# Designing a minibinder for a Chryseobacterium DUF1735 protein

The target is a DUF1735 domain-containing protein from Chryseobacterium.

Target sequence: MKTFKYLFIALFSATAFSCTNEEIHYEDDPYLNFITASSQELVDQGSGSKIVELQYGTLVKVPSAEVSLVVDPTSQLKEGVDFQFMGPSNPSGNFDGKISIKLLETGASPEGKNAVFRLTSPTIQNGVITPVHTMTVALKCPLAYFLAGNFKATMPFFGGTYDAVIAAGPDANTLLLKDYYANGYDIKLTYNPSTGAITIPTQQTGYMHPTYGMVSIRQVAATASTVNFCTRKVVLSYQPFVAAGSFAAVIDNIVGN

Starting binder: MTVPEIIEAAQEFIEAMEALEDSEDSEEAQEIIDRYARYAGMTREEFMRAFYVAYNGGLISFN

Computed backbone of the complex, before any changes:
């Protein structure tokens, strides 16, 4: 445990404000509960589903017990539509219980939504606190899904909207805008896979301005460029320039279907 | 151990862990875990699981 104090604080913040409709105090309650109050699960686009497992336990060993999941009323996701319970769990000794849930891709959105679960058992009754786990279920969109889009770029430098082709670059975490300013010349973008932030290296575009010559582009420090693989949207904020000076900074919007 | 005794042990465990001043020392923290697990008659893994059950249930708290 490297940062034990901060780990405790994080867990405490996640569970300390759980509300229940009923408080019943039992001195002999074995306290059936999840070992974690919350989690995040990503369902890969195209996978159809994902099986996930939750751990639970009791404070003392109990005889053989059947443990099941039910949906908490605060859940945004619905059983049978967004996920499926995979049946009851029958733990030995009840210090180490596991129960599985099948998350359906249809329940995974780009922004994520909460599935909220409770534990129940015919032989173990919690008297004080309802055992609750909140799971955020979100879509994970692969690069291949993004690249399959049919893109159009609105480019203020040229004053219009044009078909665009985006390809994977030769290096890790890079994209190529094919023939973006000029035939035979690609624009290289670097992206952060965790945040979608784009870095635009200073580079030549291959477009020869009839008066000023080769146009280059550079990143604008004050405005972020971004990519979203799930929505197939790219926003590029950059400045075109030539040897003799600079054009106005522009924002290109690239949208795929 | 009974449920009340485990809750009391888990609360004492929190107090012992909080008493580690300026310490991010994993060796001392690990010794405290081992000590309380042995006192409760559990493995380290079993004790930490029981601890999280009690904590998530609101039966124990930090100061």
């Amino acid at each position: 445990m490297k940062t034990f104090k901060y780990l405790f604080i994080a867990l405490f913040s996640a569970t300390a404000f759980s509300c229940t409709n009923e408080e019943i105090h039992y001195e002999d309650d074995p306290y059936l509960n999840f070992i974690t109050a919350s989690s995040q699960e990503l369902v890969d686009q195209g996978s159809g589903s994902k099986i996930v497992e939750l751990q639970y336990g009791t404070l003392v060993k109990v005889p053989s017990a059947e443990v099941s999941l039910v949906v908490d009323p605060t859940s945004q996701l619905k059983e049978g539509v967004d996920f499926q319970f995979m049946g009851p769990s029958n733990p030995s000794g009840n210090f180490d219980g596991k129960i599985s849930i099948k998350l359906l891709e249809t329940g995974a959105s780009p922004e994520g939504k909460n599935a909220v679960f409770r534990l129940t058992s015919p032989t173990i009754q919690n008297g004080v606190i309802t055992p609750v786990h909140t799971m955020t279920v979100a879509l994970k969109c692969p690069l291949a899904y993004f690249l399959a889009g049919n893109f159009k770029a609105t480019m203020p430098f040229f004053g219009g909207t044009y078909d665009a082709v985006i390809a994977a670059g030769p290096d890790a975490n890079t994209l190529l805008l094919k023939d973006y300013y000029a035939n035979g010349y690609d624009i290289k973008l670097t992206y952060n896979p965790s945040t979608g932030a784009i870095t635009i290296p200073t580079q030549q575009t291959g477009y020869m301005h009839p008066t000023y010559g080769m146009v280059s582009i550079r990143q604008v420090a004050a405005t972020a460029s971004t990519v979203n693989f799930c929505t197939r949207k790219v926003v590029l904020s950059y400045q075109p320039f030539v040897a003799a000076g600079s054009f106005a900074a522009v924002i290109d919007n690239i949208v795929g279907n | 151990m009974t449920v009340p005794e485990i809750i009391e042990a888990a609360q004492e465990f929190i107090e012992a862990m909080e008493a580690l001043e300026d310490s991010e020392d994993s060796e001392e923290a690990q010794e405290i875990i081992d000590r309380y697990a042995r006192y409760a008659g559990m493995t380290r893994e079993e004790f930490m699981r029981a601890f999280y059950v009690a904590y998530n249930g609101g039966l124990i708290s930090f100061n």

All structures and binding changes here come from computer prediction, with nothing measured at the bench.

## Helix 3 and the target's F95 and D96

The first variant, I14M/E46R/A54I, is predicted to weaken binding sharply. In the parent, binder E46 lies against target F95, A54 grazes target L59, and I14 makes no lasting contact. The variant has no reliable placement on the target. A charge reversal or the extra bulk at position 54 could be responsible, but the mutations cannot be separated.

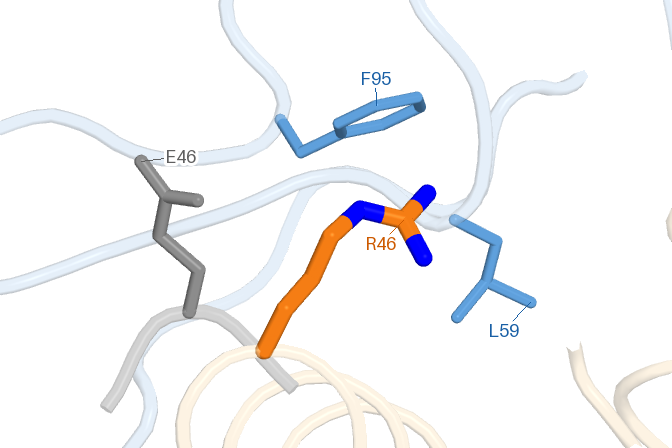
E46R near target L59 and F95, with the old side chain in gray, the new one in orange and target residues in blue. Only one of the repeated predictions is pictured each time, with dashes for its possible hydrogen bonds; the text follows the consensus of the predictions, so the two can differ.

With M48L/R49E/N56L, predicted affinity decreases steeply. Binder M48 has no regular partner, but R49 forms a salt bridge with target D96 and a hydrogen bond to the backbone of target F95. Binder N56 bonds to the target backbone at F34 and I35. Glutamate would face a like charge, and leucine's side chain cannot hydrogen-bond, so either could explain why the binder no longer docks convincingly.

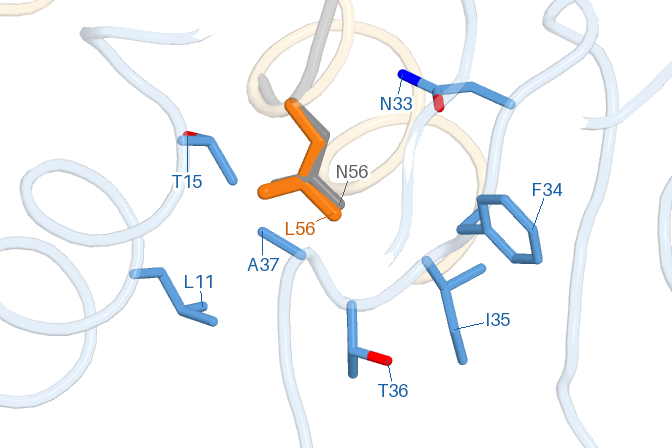
N56L, overlaid on the parent's pose, near target F34, I35 and T36.

## The contacts around target Y31 and I35

V3Y/E24N/L59Y is far inferior by the score. Binder V3, in helix 1, rests on target Y31 and V60, and the binder's L59, in a loop, also touches that Y31. Binder E24 has no consistent contact. Tyrosines may be too large for these aliphatic sites, though the variant's placement is too uncertain to show a clash.

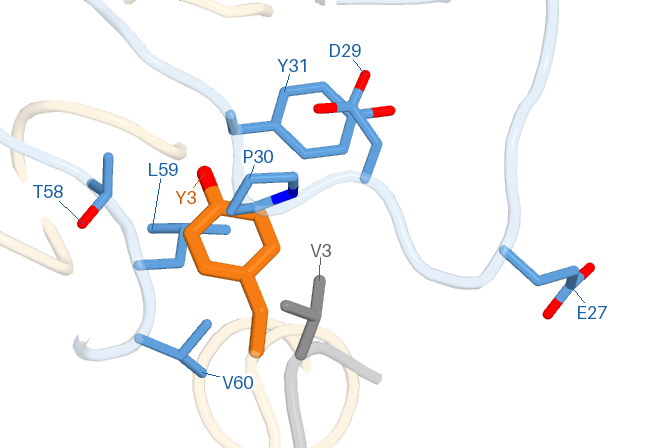
V3Y, overlaid on the parent's pose, near target D29, Y31 and V60.

M17L/Y52I/N56I is predicted to be very harmful. The parent sets M17 against target F4 and Y52 against target I35, beside the backbone bonds made by binder N56. The isoleucines remove a broad ring and a polar amide from the same patch, plausibly undoing both packing and hydrogen bonding. No trustworthy complex emerges.

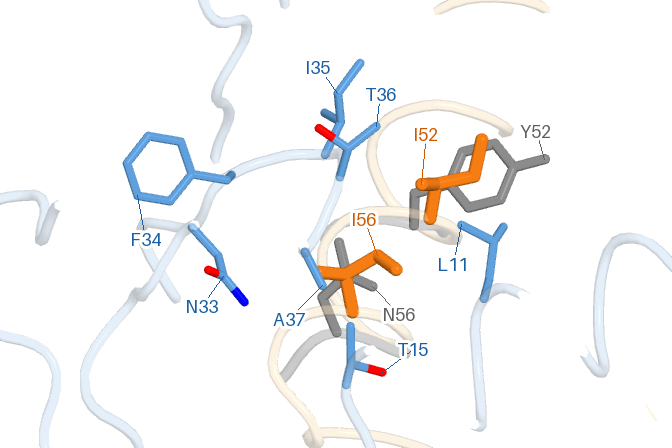
N56I and Y52I, overlaid on the parent's pose, near target N33, F34 and I35.

## Helix 1 and the target's L59 and V60

Predicted affinity falls a long way with T2I/V3I/A50F, which leaves the binding mode unresolved. Binder T2 only brushes target V60, V3 sits on target Y31 and V60, and A50 just reaches target L59. Every replacement is larger and hydrophobic, so these light contacts may leave little room to fill.

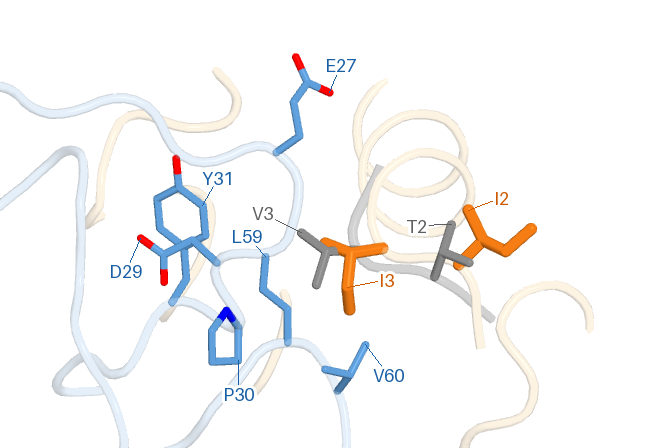
V3I and T2I, overlaid on the parent's pose, near target Y31 and V60.

P4A/I6L/I7Y is predicted to weaken binding greatly. In the parent, I6 and I7 both press on target L59, I6 also reaches target V60, and P4 skims target E27. Reshaping the neighboring isoleucines, one into a large ring, may spoil their fit around the target's leucine, but there is no dependable structure to check.

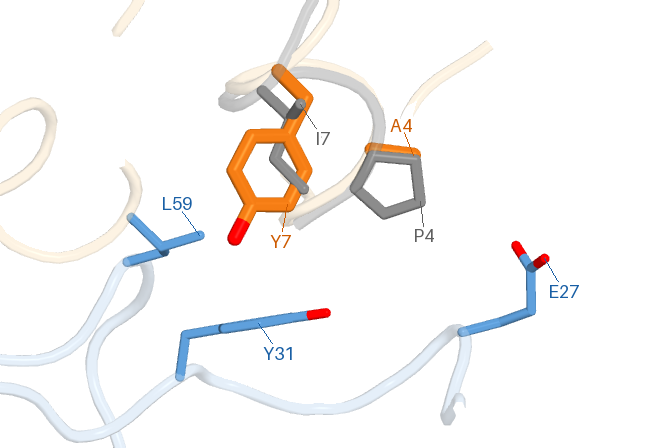
I7Y and P4A, overlaid on the parent's pose, near target E27, Y31 and L59.

P4K/I6M/E24F is predicted to strengthen binding, and it becomes the parent. Binder K4 gives up proline's faint contact with target E27, while M6 keeps target L59 and lets go of V60. Binder F24 reaches target F4, an aromatic partner that the glutamate did not engage.

The binder also shifts. Its I7 gains target Y26, its V53 and N56 now lean on target I35, and V53 leaves target T58. Methionine's flexibility or the new ring may help the binder settle, but no mutation can take the credit alone.

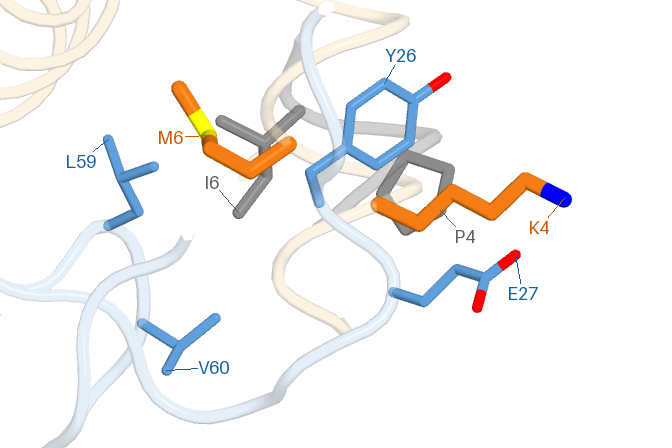
P4K and I6M near target Y26, E27, L59 and V60.

## Helix 3 and its flanking loops

G41Y/Y55W/F62L is predicted to be harmless but no real help, so the parent stays. Binder position 41 only grazes target F95 as either glycine or tyrosine, and neither ring at position 55 finds a stable partner. L62 loses the contact that F62 makes with target F8, and the binder moves, taking its V53 off target N33. Those contacts seem dispensable, and the larger rings add no firm packing.

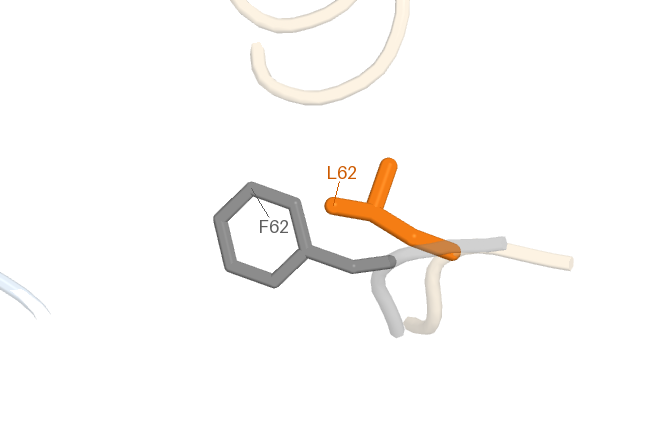
F62L, with the parent overlaid on the new pose and no target residue close enough to draw.

By the score, N56L/G58S/F62I is much inferior, and no clear binding mode is found. Binder N56 now hydrogen-bonds to the backbone of target F34 and nestles against I35, T36 and A37. Binder G58 has no persistent contact, and F62's contact with target F8 has just looked expendable. That makes the lost amide the leading suspect, although replacing a glycine could also strain the loop.

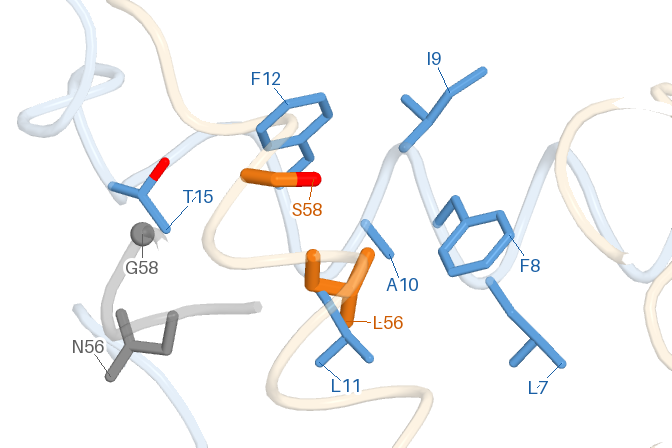
N56L and G58S, overlaid on the parent's pose, with target F8, L11 and F12.

D22P/R49F/F51Y is predicted to do serious harm to binding. Binder D22 is not steadily engaged and F51 hardly meets target F8, whereas R49 lies along target I35 and pairs with target D96. The complex becomes uncertain, as it does in the variant carrying R49E. Both replacements remove the positive charge, which suggests that the salt bridge matters.

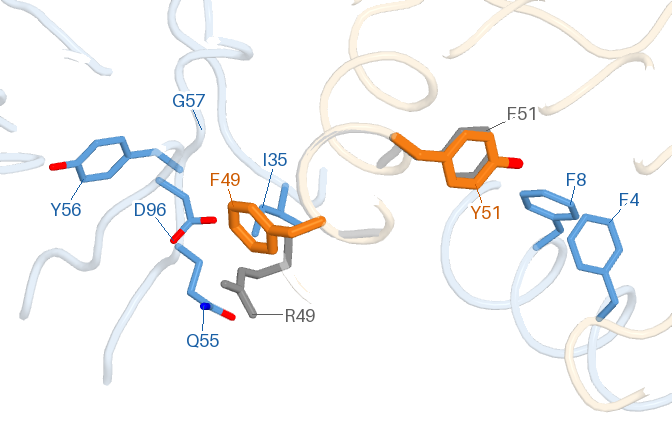
R49F and F51Y, overlaid on the parent's pose, with target F8, I35 and D96.

## Helix 1 and the loop beyond it

For I7V/F24L/A50P, predicted affinity drops heavily and the docking is unreliable. Binder I7 contacts target Y26 and L59, F24 meets target F4, and A50 lightly touches target L59. Valine and leucine offer less surface than the residues they replace. Proline may also distort helix 3, since it lacks the backbone NH that a helix uses for hydrogen bonding.

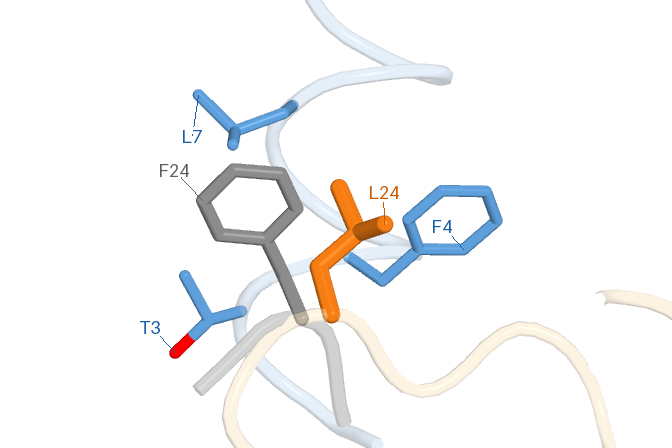
F24L, overlaid on the parent's pose, near target T3, F4 and L7.

V3T/D25E/Y55L is superior by the score and is carried forward as the parent. Binder T3 trades valine's packing on target Y31 and V60 for a hydrogen bond to the backbone of target D29. Binder positions 25 and 55 have no steady partner before or after, and a shift in the pose takes binder I7 away from target Y26.

Threonine is about the size of valine but carries a hydroxyl, so it may suit a tight spot beside exposed backbone. That would fit the poor showing of the variants with the larger tyrosine or isoleucine here, although V3T is never tried alone.

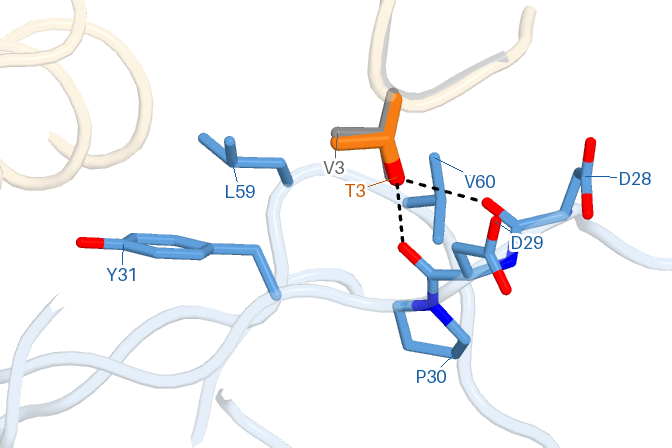
V3T, with the earlier binder overlaid on the new pose, near target D29, Y31 and V60.

## The target's surface from Y31 to A37

D22E/E46V/L59M is predicted to weaken binding severely. Binder D22 has no regular partner, while E46 rests on target F95 and binder L59 on target Y31. Valine is shorter than glutamate and less comfortable in a helix, and methionine lacks leucine's branched shape. With no credible complex to inspect, the contacts do not explain so large a loss.

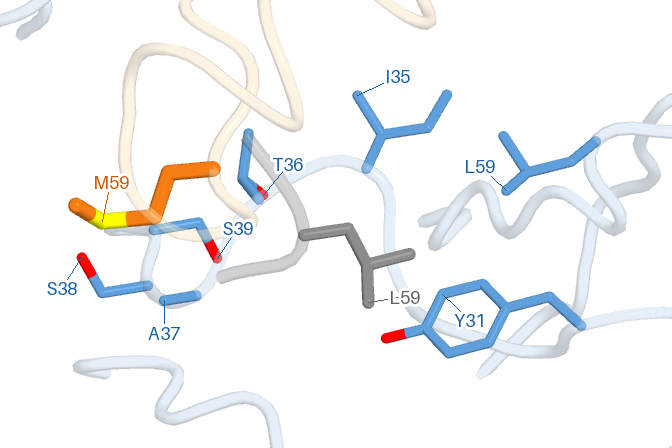
L59M, overlaid on the parent's pose, near target Y31, I35 and T36.

F24L/Y52F/G57R comes out far inferior by the score, with its position on the target in doubt. By now binder F24 has no lasting contact, and Y52F keeps the ring that meets target I35, removing only a hydroxyl. Binder G57 sits just within reach of target Y31, N33 and I129, so a long, charged arginine may not fit there.

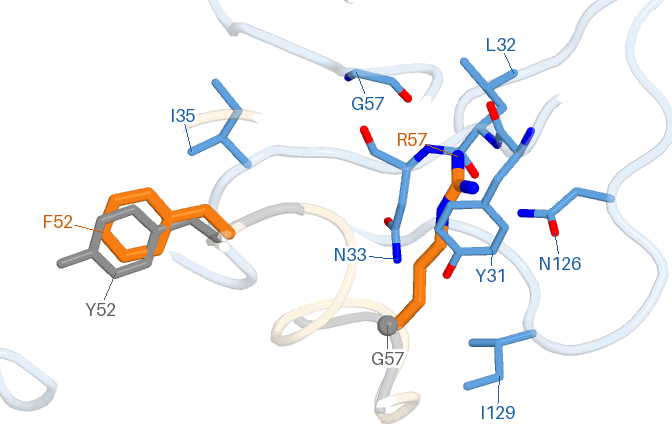
Y52F and G57R, overlaid on the parent's pose, near target Y31, N33, I35 and I129.

M6W/V53T/N56Y brings a large decrease in predicted affinity and no well-defined complex. Binder M6 leans on target L59, and V53 is tucked among target Y31, I35, G57 and L59. Binder N56 bonds to the target backbone at F34 and A37. Threonine puts a hydroxyl into a largely nonpolar site, tryptophan may crowd its neighbors, and tyrosine is unlikely to reproduce the amide's bonds.

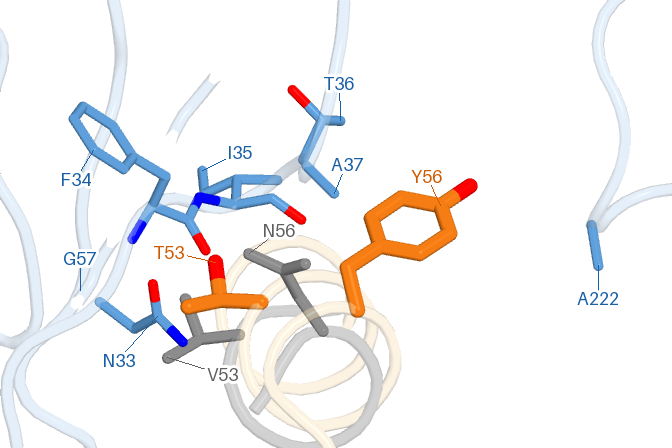
V53T and N56Y, overlaid on the parent's pose, near target F34, I35, A37 and G57.

V53I/L59R/F62W is predicted to be strongly harmful, and the binder again lacks a convincing placement. Isoleucine adds a carbon to the enclosed site of binder V53, while arginine brings charge where binder L59 covers target Y31. Binder F62 no longer has a steady partner. Crowding and a poorly accommodated charge are both plausible causes.

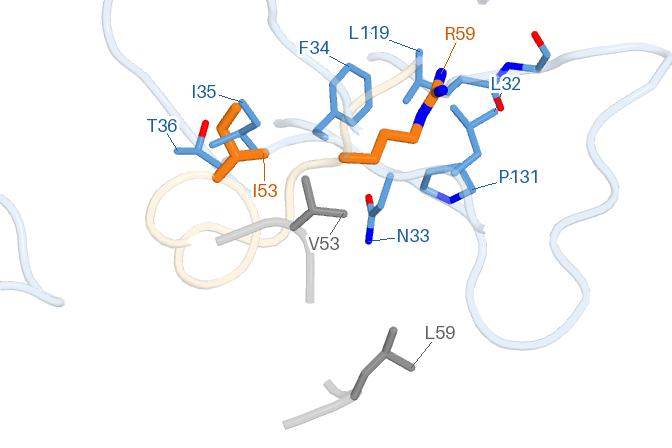
V53I and L59R, overlaid on the parent's pose, with target N33, F34 and I35.

## The whole interface

The best design combines P4K/I6M/E24F with V3T/D25E/Y55L. It is far superior to the starting binder by the score, and its interface is predicted with confidence.

Final binder: MTTKEMIEAAQEFIEAMEALEDSFESEEAQEIIDRYARYAGMTREEFMRAFYVALNGGLISFN

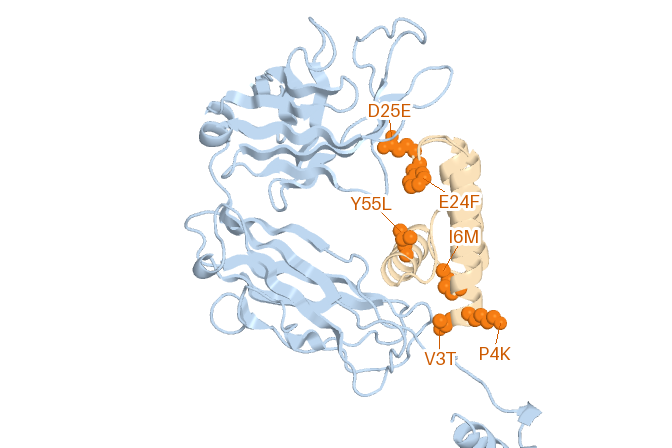
The final complex, with the target in pale blue, the binder in pale orange and side chains changed from the start as orange spheres.

The predictions favor compact hydrophobic side chains against the target's Y31, I35 and L59. On the binder, that means valine at 53, leucine at 59, and methionine and isoleucine at 6 and 7. Binder Y52 adds a ring against target I35, while M42 and E46 cover target F95.

They also favor well-placed polar groups: a small hydroxyl at binder position 3 for the backbone of target D29, an arginine at 49 for target D96, and an asparagine at 56 for the backbone of target F34 and A37.

Because the mutations come in groups, the cautions are inferences. The predictions argue against removing the charge at binder position 49 or the amide at 56, adding bulk at 3, 7 or 57, and changing the close fit at 50, 53 or 59. Binder positions 41 and 55 appear more tolerant, but larger rings there bring no predicted gain.